The target is a glutaredoxin from Pseudomonadota: MQHTEIYFKTWCPYSQNALALLDKKGVSYTAIDVTNDLPRELEMRERTGRTSVPQIFIGELHVGGFDDINALDKSGKLDELLAGEDATVAA

The starting binder is a nanobody: QLQLVESGGGLVQAGGSMRLSCAASGSDSNNNRGWHRQAPGKQRELVAAILGRRTVYDDSVKGRFTISRDNTKNTVYLQMNSLKVEDTAVYYCARMDFEGEDVTFYWGQGTQVTVSS

Structure prediction before any mutation:
């Protein structure tokens, strides 16, 4: 039962690609639009240490940006993470 | 060297219309242009963008503002209709260069739009 969150900006092509990937998986997620929302963008920066979008979390795991989640998808690990099969139980 | 020059701003009554223009100098085939605005004491925010063939609008301006481009003049326009006092801001033309997940913004000087009630 992993909850997925994505920080994105409307104009960002990589953000759009990540949203499309999550939509293709058919899972529910919280989409956090930081395009014109500095408090939410600063929240993202504090949580991740990064300034770019998108930024994706599955549960407590910071997956990263589009390239990161896309790589997980191609390896089959994304489906496991989304289903709640925690491959990272040893933190 | 790229230079972006905005024009067309000024004073307008609420409910009125105004068209902003952004001419780009220099030979440049980049198709990513946008309009941002900044009200006093607030941060700069996206209004509208043309990103290749895709257009994006902030929800606050959808249905009222239209971004367009004339490639023969290397000029991008923002048609603003049904203007509200809340639209008062300095409007900046931007070019957005994407390098993977990173973006570099190139800004014009800005043009003031003031909407009076």

The site comprises the target's loop residues Thr10, Trp11, Cys12, Thr35, Asn36, Ser52 and Val53, and its helical residues Pro13, Tyr14, Gln16, Leu38, Phe66 and Asp67. The nanobody meets it with its CDR2 and CDR3 loops and part of its framework. Numbering is sequential along each chain and follows no antibody scheme.

Every structure and every effect on binding described here is computed, not measured. Each mutant is built on, and compared with, the best design so far, called the template.

Binder Glu101, in CDR3, rests against target Tyr14, hydrogen-bonds to the backbone of target Phe66 and lies near target Asp67. Is the Glu101→Gln mutant predicted to lose affinity?

Prediction: No, it gains affinity and becomes the template. Gln101 contacts target Tyr14, Val53, Pro54 and Gly65, and hydrogen-bonds to target Ser52 and the backbones of Val53, Pro54 and Phe66. The amide probably helps by removing repulsion from Asp67 and supplying a hydrogen-bond donor.

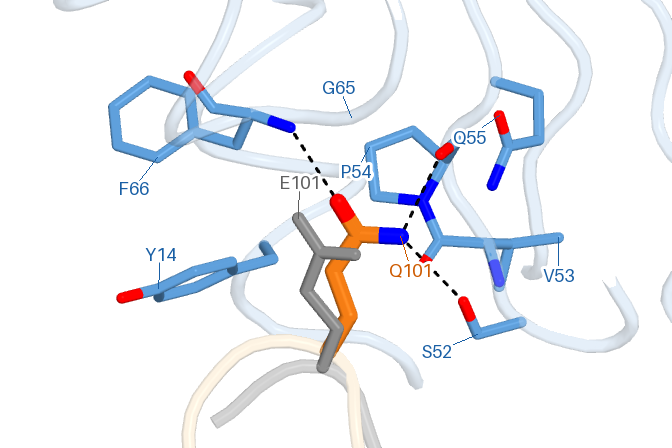
Glu101→Gln beside target Tyr14, Ser52, Val53 and Phe66, with the old side chain gray, the new one orange and the target's residues blue. Only one of the repeated predictions is pictured each time, with dashes for its possible hydrogen bonds; the text follows the consensus of the predictions, so the two can differ.

Binder Phe98, in CDR3, lies against target Trp11 and Pro13. Would you expect Phe98→Met to leave the target more firmly bound?

Prediction: No, far less firmly. The mutant has no reliable modelled complex. A flexible methionine probably cannot replace the flat face that phenylalanine offers these two rings.

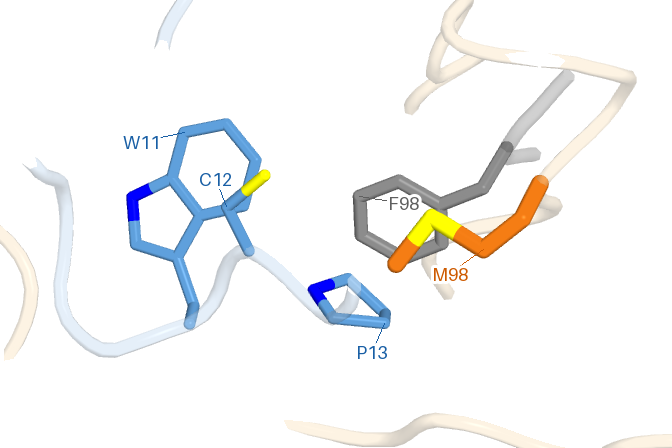
Phe98→Met beside target Trp11, Cys12 and Pro13.

Binder Val56, in CDR2, touches target Thr10 and Trp11, and binder Phe105, in CDR3, touches the same tryptophan. Would Val56→Arg/Phe105→Ile hurt the binder's modelled grip?

Prediction: Yes, it would weaken binding greatly. No convincing arrangement emerges. A long, charged arginine may fit poorly, or the aromatic ring may be missed, but this pair cannot separate the two effects.

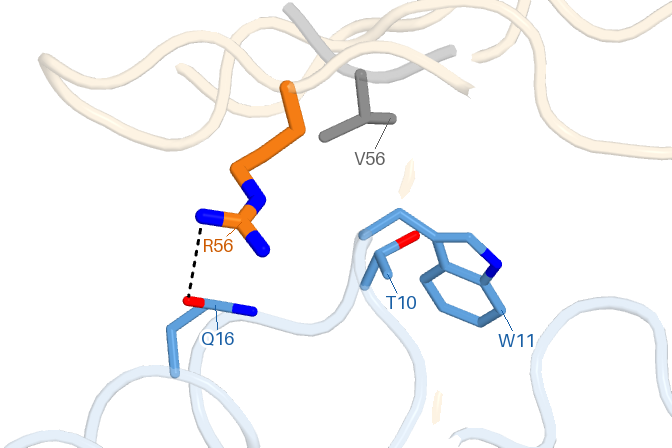
Val56→Arg beside target Thr10, Trp11 and Gln16.

Binder Arg54, in CDR2, hydrogen-bonds to the backbone of target Thr10 and leans on target Gln16. Is Arg54→Lys predicted to give the better binder?

Prediction: No, a much worse one, which cannot be placed on the target with confidence. Lysine keeps the positive charge, so arginine's reach and hydrogen-bonding geometry seem to be what matter.

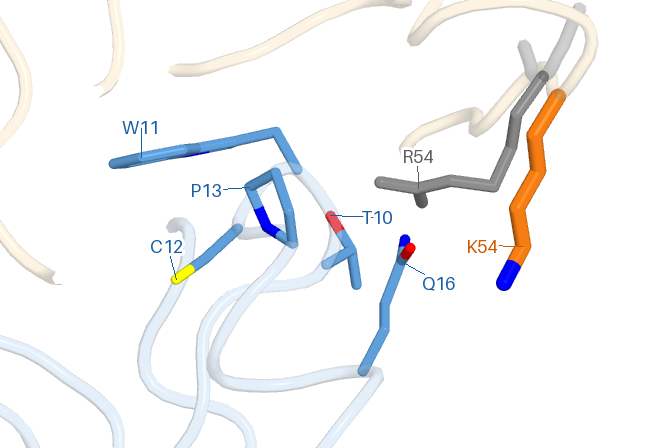
Arg54→Lys beside target Thr10, Trp11 and Gln16.

Binder Val56 meets target Thr10 and Trp11, while binder Gln101 lies on target Tyr14 and bonds to target Ser52 and nearby backbone. If we swap in Val56→Met/Gln101→Ser, does the computed hold change?

Prediction: Yes, the binder loses much of its hold, and its position becomes uncertain. Serine may be too short to reach glutamine's partners, and methionine too long for valine's place. Either could be responsible.

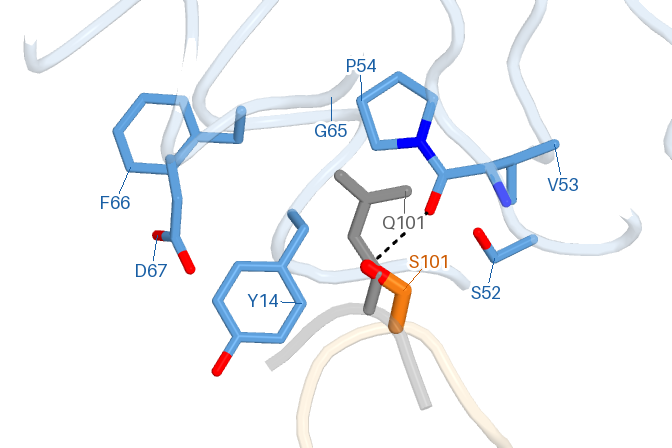
Gln101→Ser beside target Tyr14, Ser52, Val53 and Phe66.

Now the binder changes only at Val56, the neighbour of target Thr10 and Trp11. Does the Val56→Met mutant lose predicted affinity?

Prediction: Yes, a great deal is lost, and no dependable complex results. This spot appears to suit a compact side chain. Because methionine alone is so damaging, the preceding pair says little about serine at binder position 101.

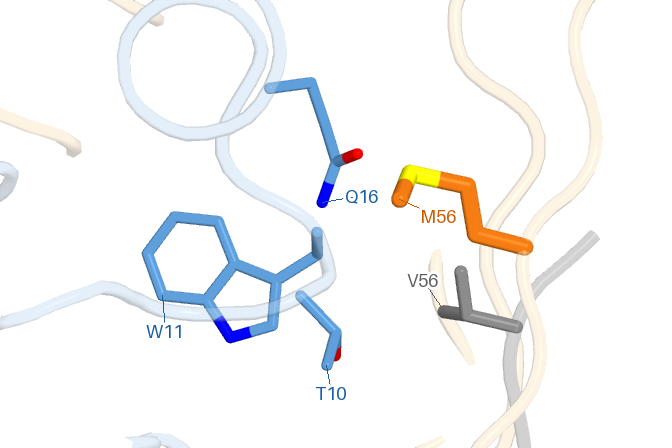
Val56→Met beside target Thr10, Trp11 and Gln16.

Binder Arg54 bonds to the target's backbone at Thr10, and binder Gln101 does so at Val53, Pro54 and Phe66. Do you expect Arg54→Leu/Gln101→Val to bind more firmly than the template?

Prediction: No, much less firmly, with no trustworthy structure to inspect. Neither new side chain can form hydrogen bonds, which may contribute, though each substitution's share is unknown.

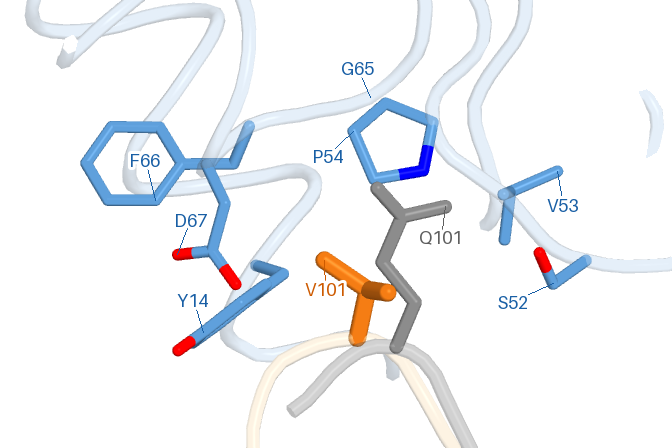
Gln101→Val, overlaid on the template's pose, beside target Tyr14, Val53, Pro54 and Phe66.

Binder Gln101 reaches among target Tyr14, Val53, Pro54 and Gly65. Would Gln101→Ile hurt the predicted grip?

Prediction: Yes, severely. The binder finds no clear seat on the target. Isoleucine gives up the amide's bonds, and its branch next to the backbone may keep it from packing well enough to compensate.

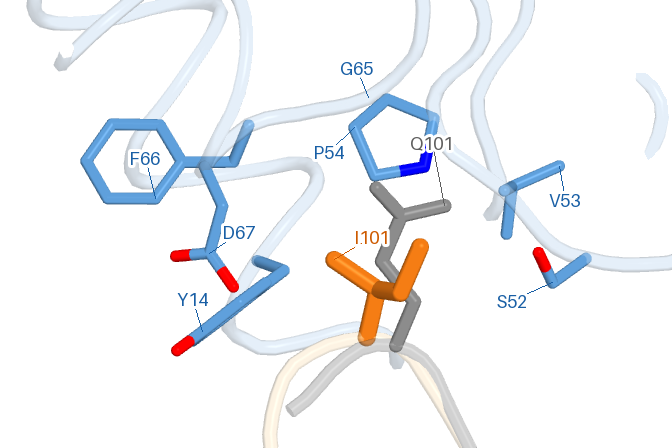
Gln101→Ile, overlaid on the template's pose, beside target Tyr14, Val53, Pro54 and Gly65.

Binder Gly100, in CDR3, only grazes target Tyr14. Is the Gly100→Ile mutant predicted to be the better binder?

Prediction: No, it is far worse, and its placement is unreliable. So slight a contact does not explain the loss. Possibly a side chain branched at its first carbon distorts the loop.

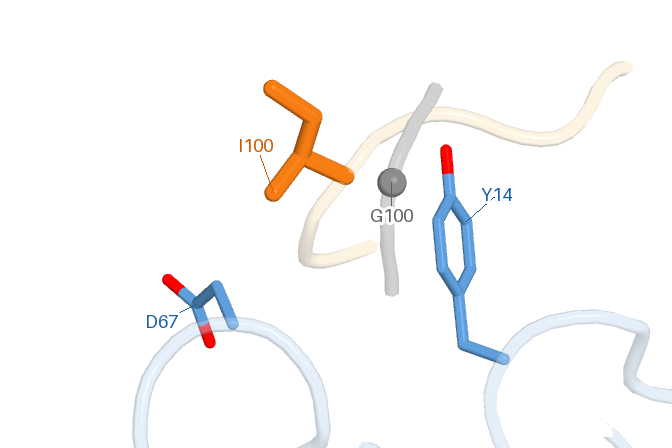
Gly100→Ile beside target Tyr14 and Asp67.

Binder Gln101 combines packing against target Tyr14 with hydrogen bonds around target Ser52. With Gln101→Phe, is the binder expected to hold on any differently?

Prediction: Yes, it loses hold by a wide margin. No new contacts can be assigned with confidence, but a rigid ring may be too broad for the space that glutamine threads into.

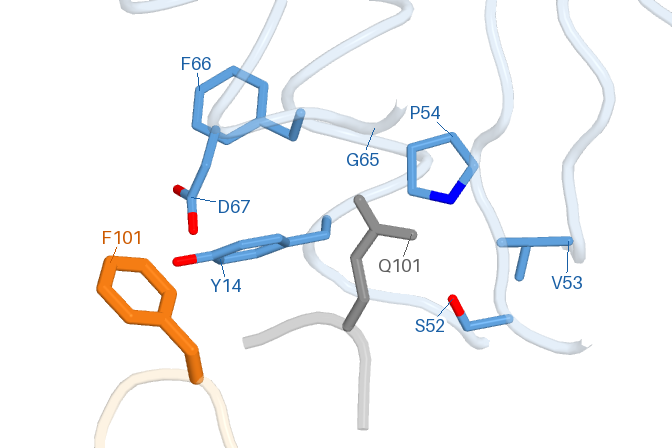
Gln101→Phe, overlaid on the template's pose, beside target Tyr14, Ser52 and Phe66.

Binder Arg54 spans the target's Thr10 backbone and Gln16. Does Arg54→Leu on its own cost computed affinity?

Prediction: Yes, the cost is large, and the complex is left undefined. As with lysine, the likely cause is loss of the guanidinium group that bonds to the target's backbone. This substitution could account for the Arg54→Leu/Gln101→Val result, leaving valine's effect unresolved.

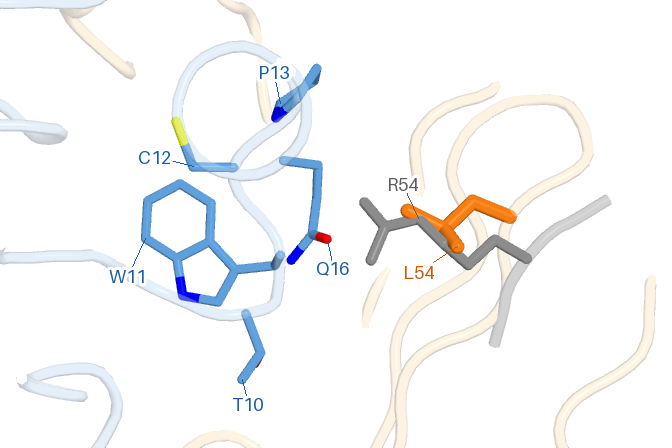
Arg54→Leu beside target Thr10, Trp11 and Gln16.

Binder Leu51, in CDR2, sits against target Trp11. Would you expect Leu51→Val to leave the target more firmly bound?

Prediction: Yes, more firmly, and Val51 joins Gln101 in the template. Valine keeps the contact with target Trp11 and adds one with target Pro13. The shorter side chain may let the two surfaces settle closer together.

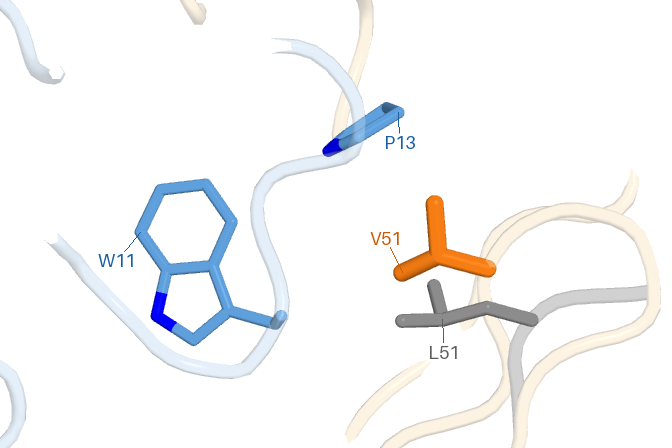
Leu51→Val beside target Trp11 and Pro13.

Binder Ala49, in CDR2, just brushes target Trp11, while binder Phe105 presses against it. Would Ala49→Val/Phe105→Trp hurt the modelled grip?

Prediction: Yes, binding would weaken sharply, and no credible complex is found. Both substitutions add bulk around the same tryptophan, so crowding is plausible, although neither can be singled out.

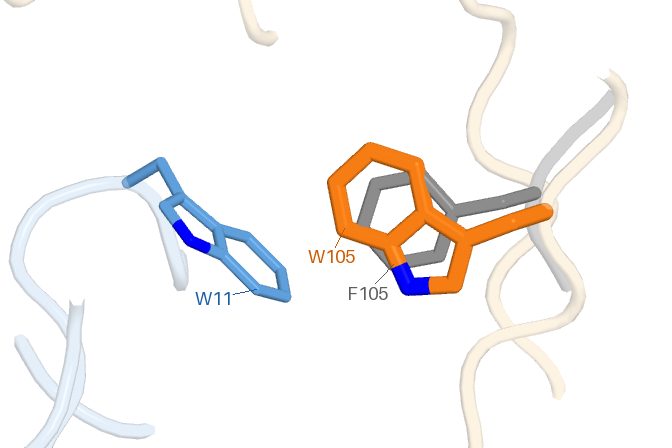
Phe105→Trp beside target Trp11.

Binder Gly100 scarcely meets target Tyr14, and binder Gln101 hydrogen-bonds to target Ser52, Val53, Pro54 and Phe66. Is Gly100→Phe/Gln101→Met predicted to make the better binder?

Prediction: Yes, it is better, and both substitutions enter the template. Phe100 still only grazes target Tyr14. Met101 lacks glutamine's hydrogen bonds and lies against target Tyr14, Phe66 and Asp67. Binder Phe98 now also touches that tyrosine, and both it and binder Glu99 gain backbone hydrogen bonds to it.

The loop seems to resettle around target Tyr14, with slender methionine perhaps fitting where isoleucine and phenylalanine do not. Neither substitution is tested alone, so the credit belongs to the pair.

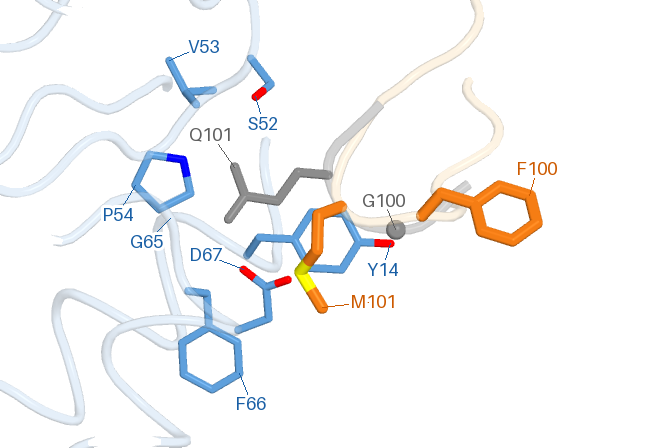
Gly100→Phe/Gln101→Met beside target Tyr14, Ser52, Phe66 and Asp67.

Binder Asp102, in CDR3, makes only glancing contact with target Tyr14 and Ser52. If we swap in Asp102→Trp, does the predicted hold change?

Prediction: Yes, it loosens greatly, leaving no well-defined complex. The old contacts offer little explanation. Tryptophan may be too large here, or aspartate may help to shape the loop.

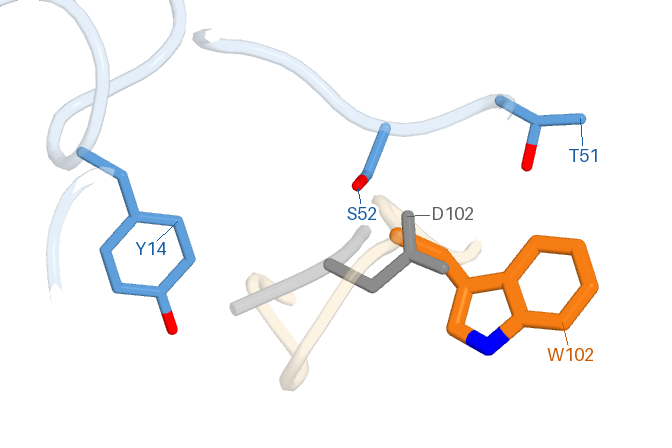
Asp102→Trp, overlaid on the template's pose, beside target Tyr14, Thr51 and Ser52.

Binder Phe98 now touches target Trp11, Pro13 and Tyr14, with a backbone hydrogen bond to the last. Is the Phe98→Val mutant expected to lose affinity?

Prediction: Yes, affinity falls steeply, and the template stays as it is. The bound arrangement is uncertain, but valine is probably too small to span three rings. Together with the methionine result at this position, this points to a need for an aromatic face.

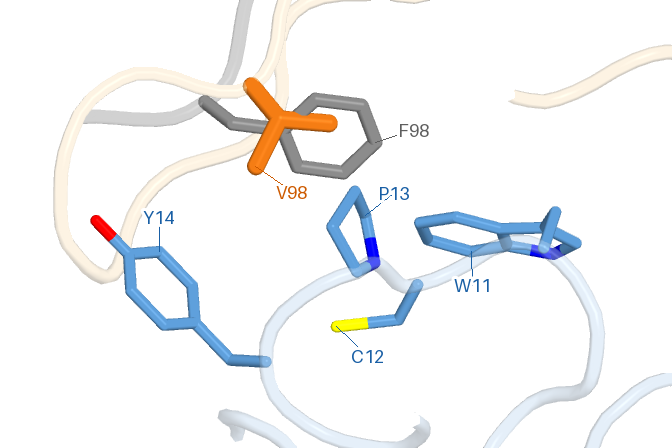
Phe98→Val beside target Trp11, Pro13 and Tyr14.

The best design of the series carries Leu51→Val/Gly100→Phe/Glu101→Met relative to the start: QLQLVESGGGLVQAGGSMRLSCAASGSDSNNNRGWHRQAPGKQRELVAAIVGRRTVYDDSVKGRFTISRDNTKNTVYLQMNSLKVEDTAVYYCARMDFEFMDVTFYWGQGTQVTVSS

It is predicted to bind far better than the starting nanobody, with moderate confidence in the modelled interface.

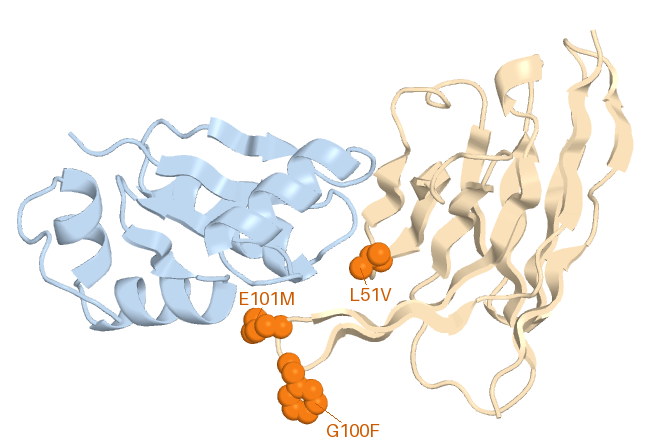
The whole final complex, with the target pale blue, the binder pale orange and the side chains that differ from the start as orange spheres.

The predictions favor a binder that surrounds target Trp11 with closely fitted hydrophobic side chains, here Leu46, Val51, Val56, Phe98, Val103 and Phe105. Among those tried, compact valine does best at binder positions 51 and 56, and phenylalanine at 98. Position 54 favors arginine, which in the final model bonds to the backbones of target Thr10 and Trp11. Binder Gln43, Glu45, Leu46 and Asp58 cover the target's Thr35, Asn36 and Leu38, though no mutant tests them.

Near target Tyr14 and Asp67, the predictions favor a long, flexible, uncharged side chain at binder position 101: glutamine or, better, methionine paired with Phe100. They disfavor a negative charge, isoleucine or phenylalanine at 101, isoleucine at 100, tryptophan at 102, a longer side chain at 56, and enlarging 49 and 105 together.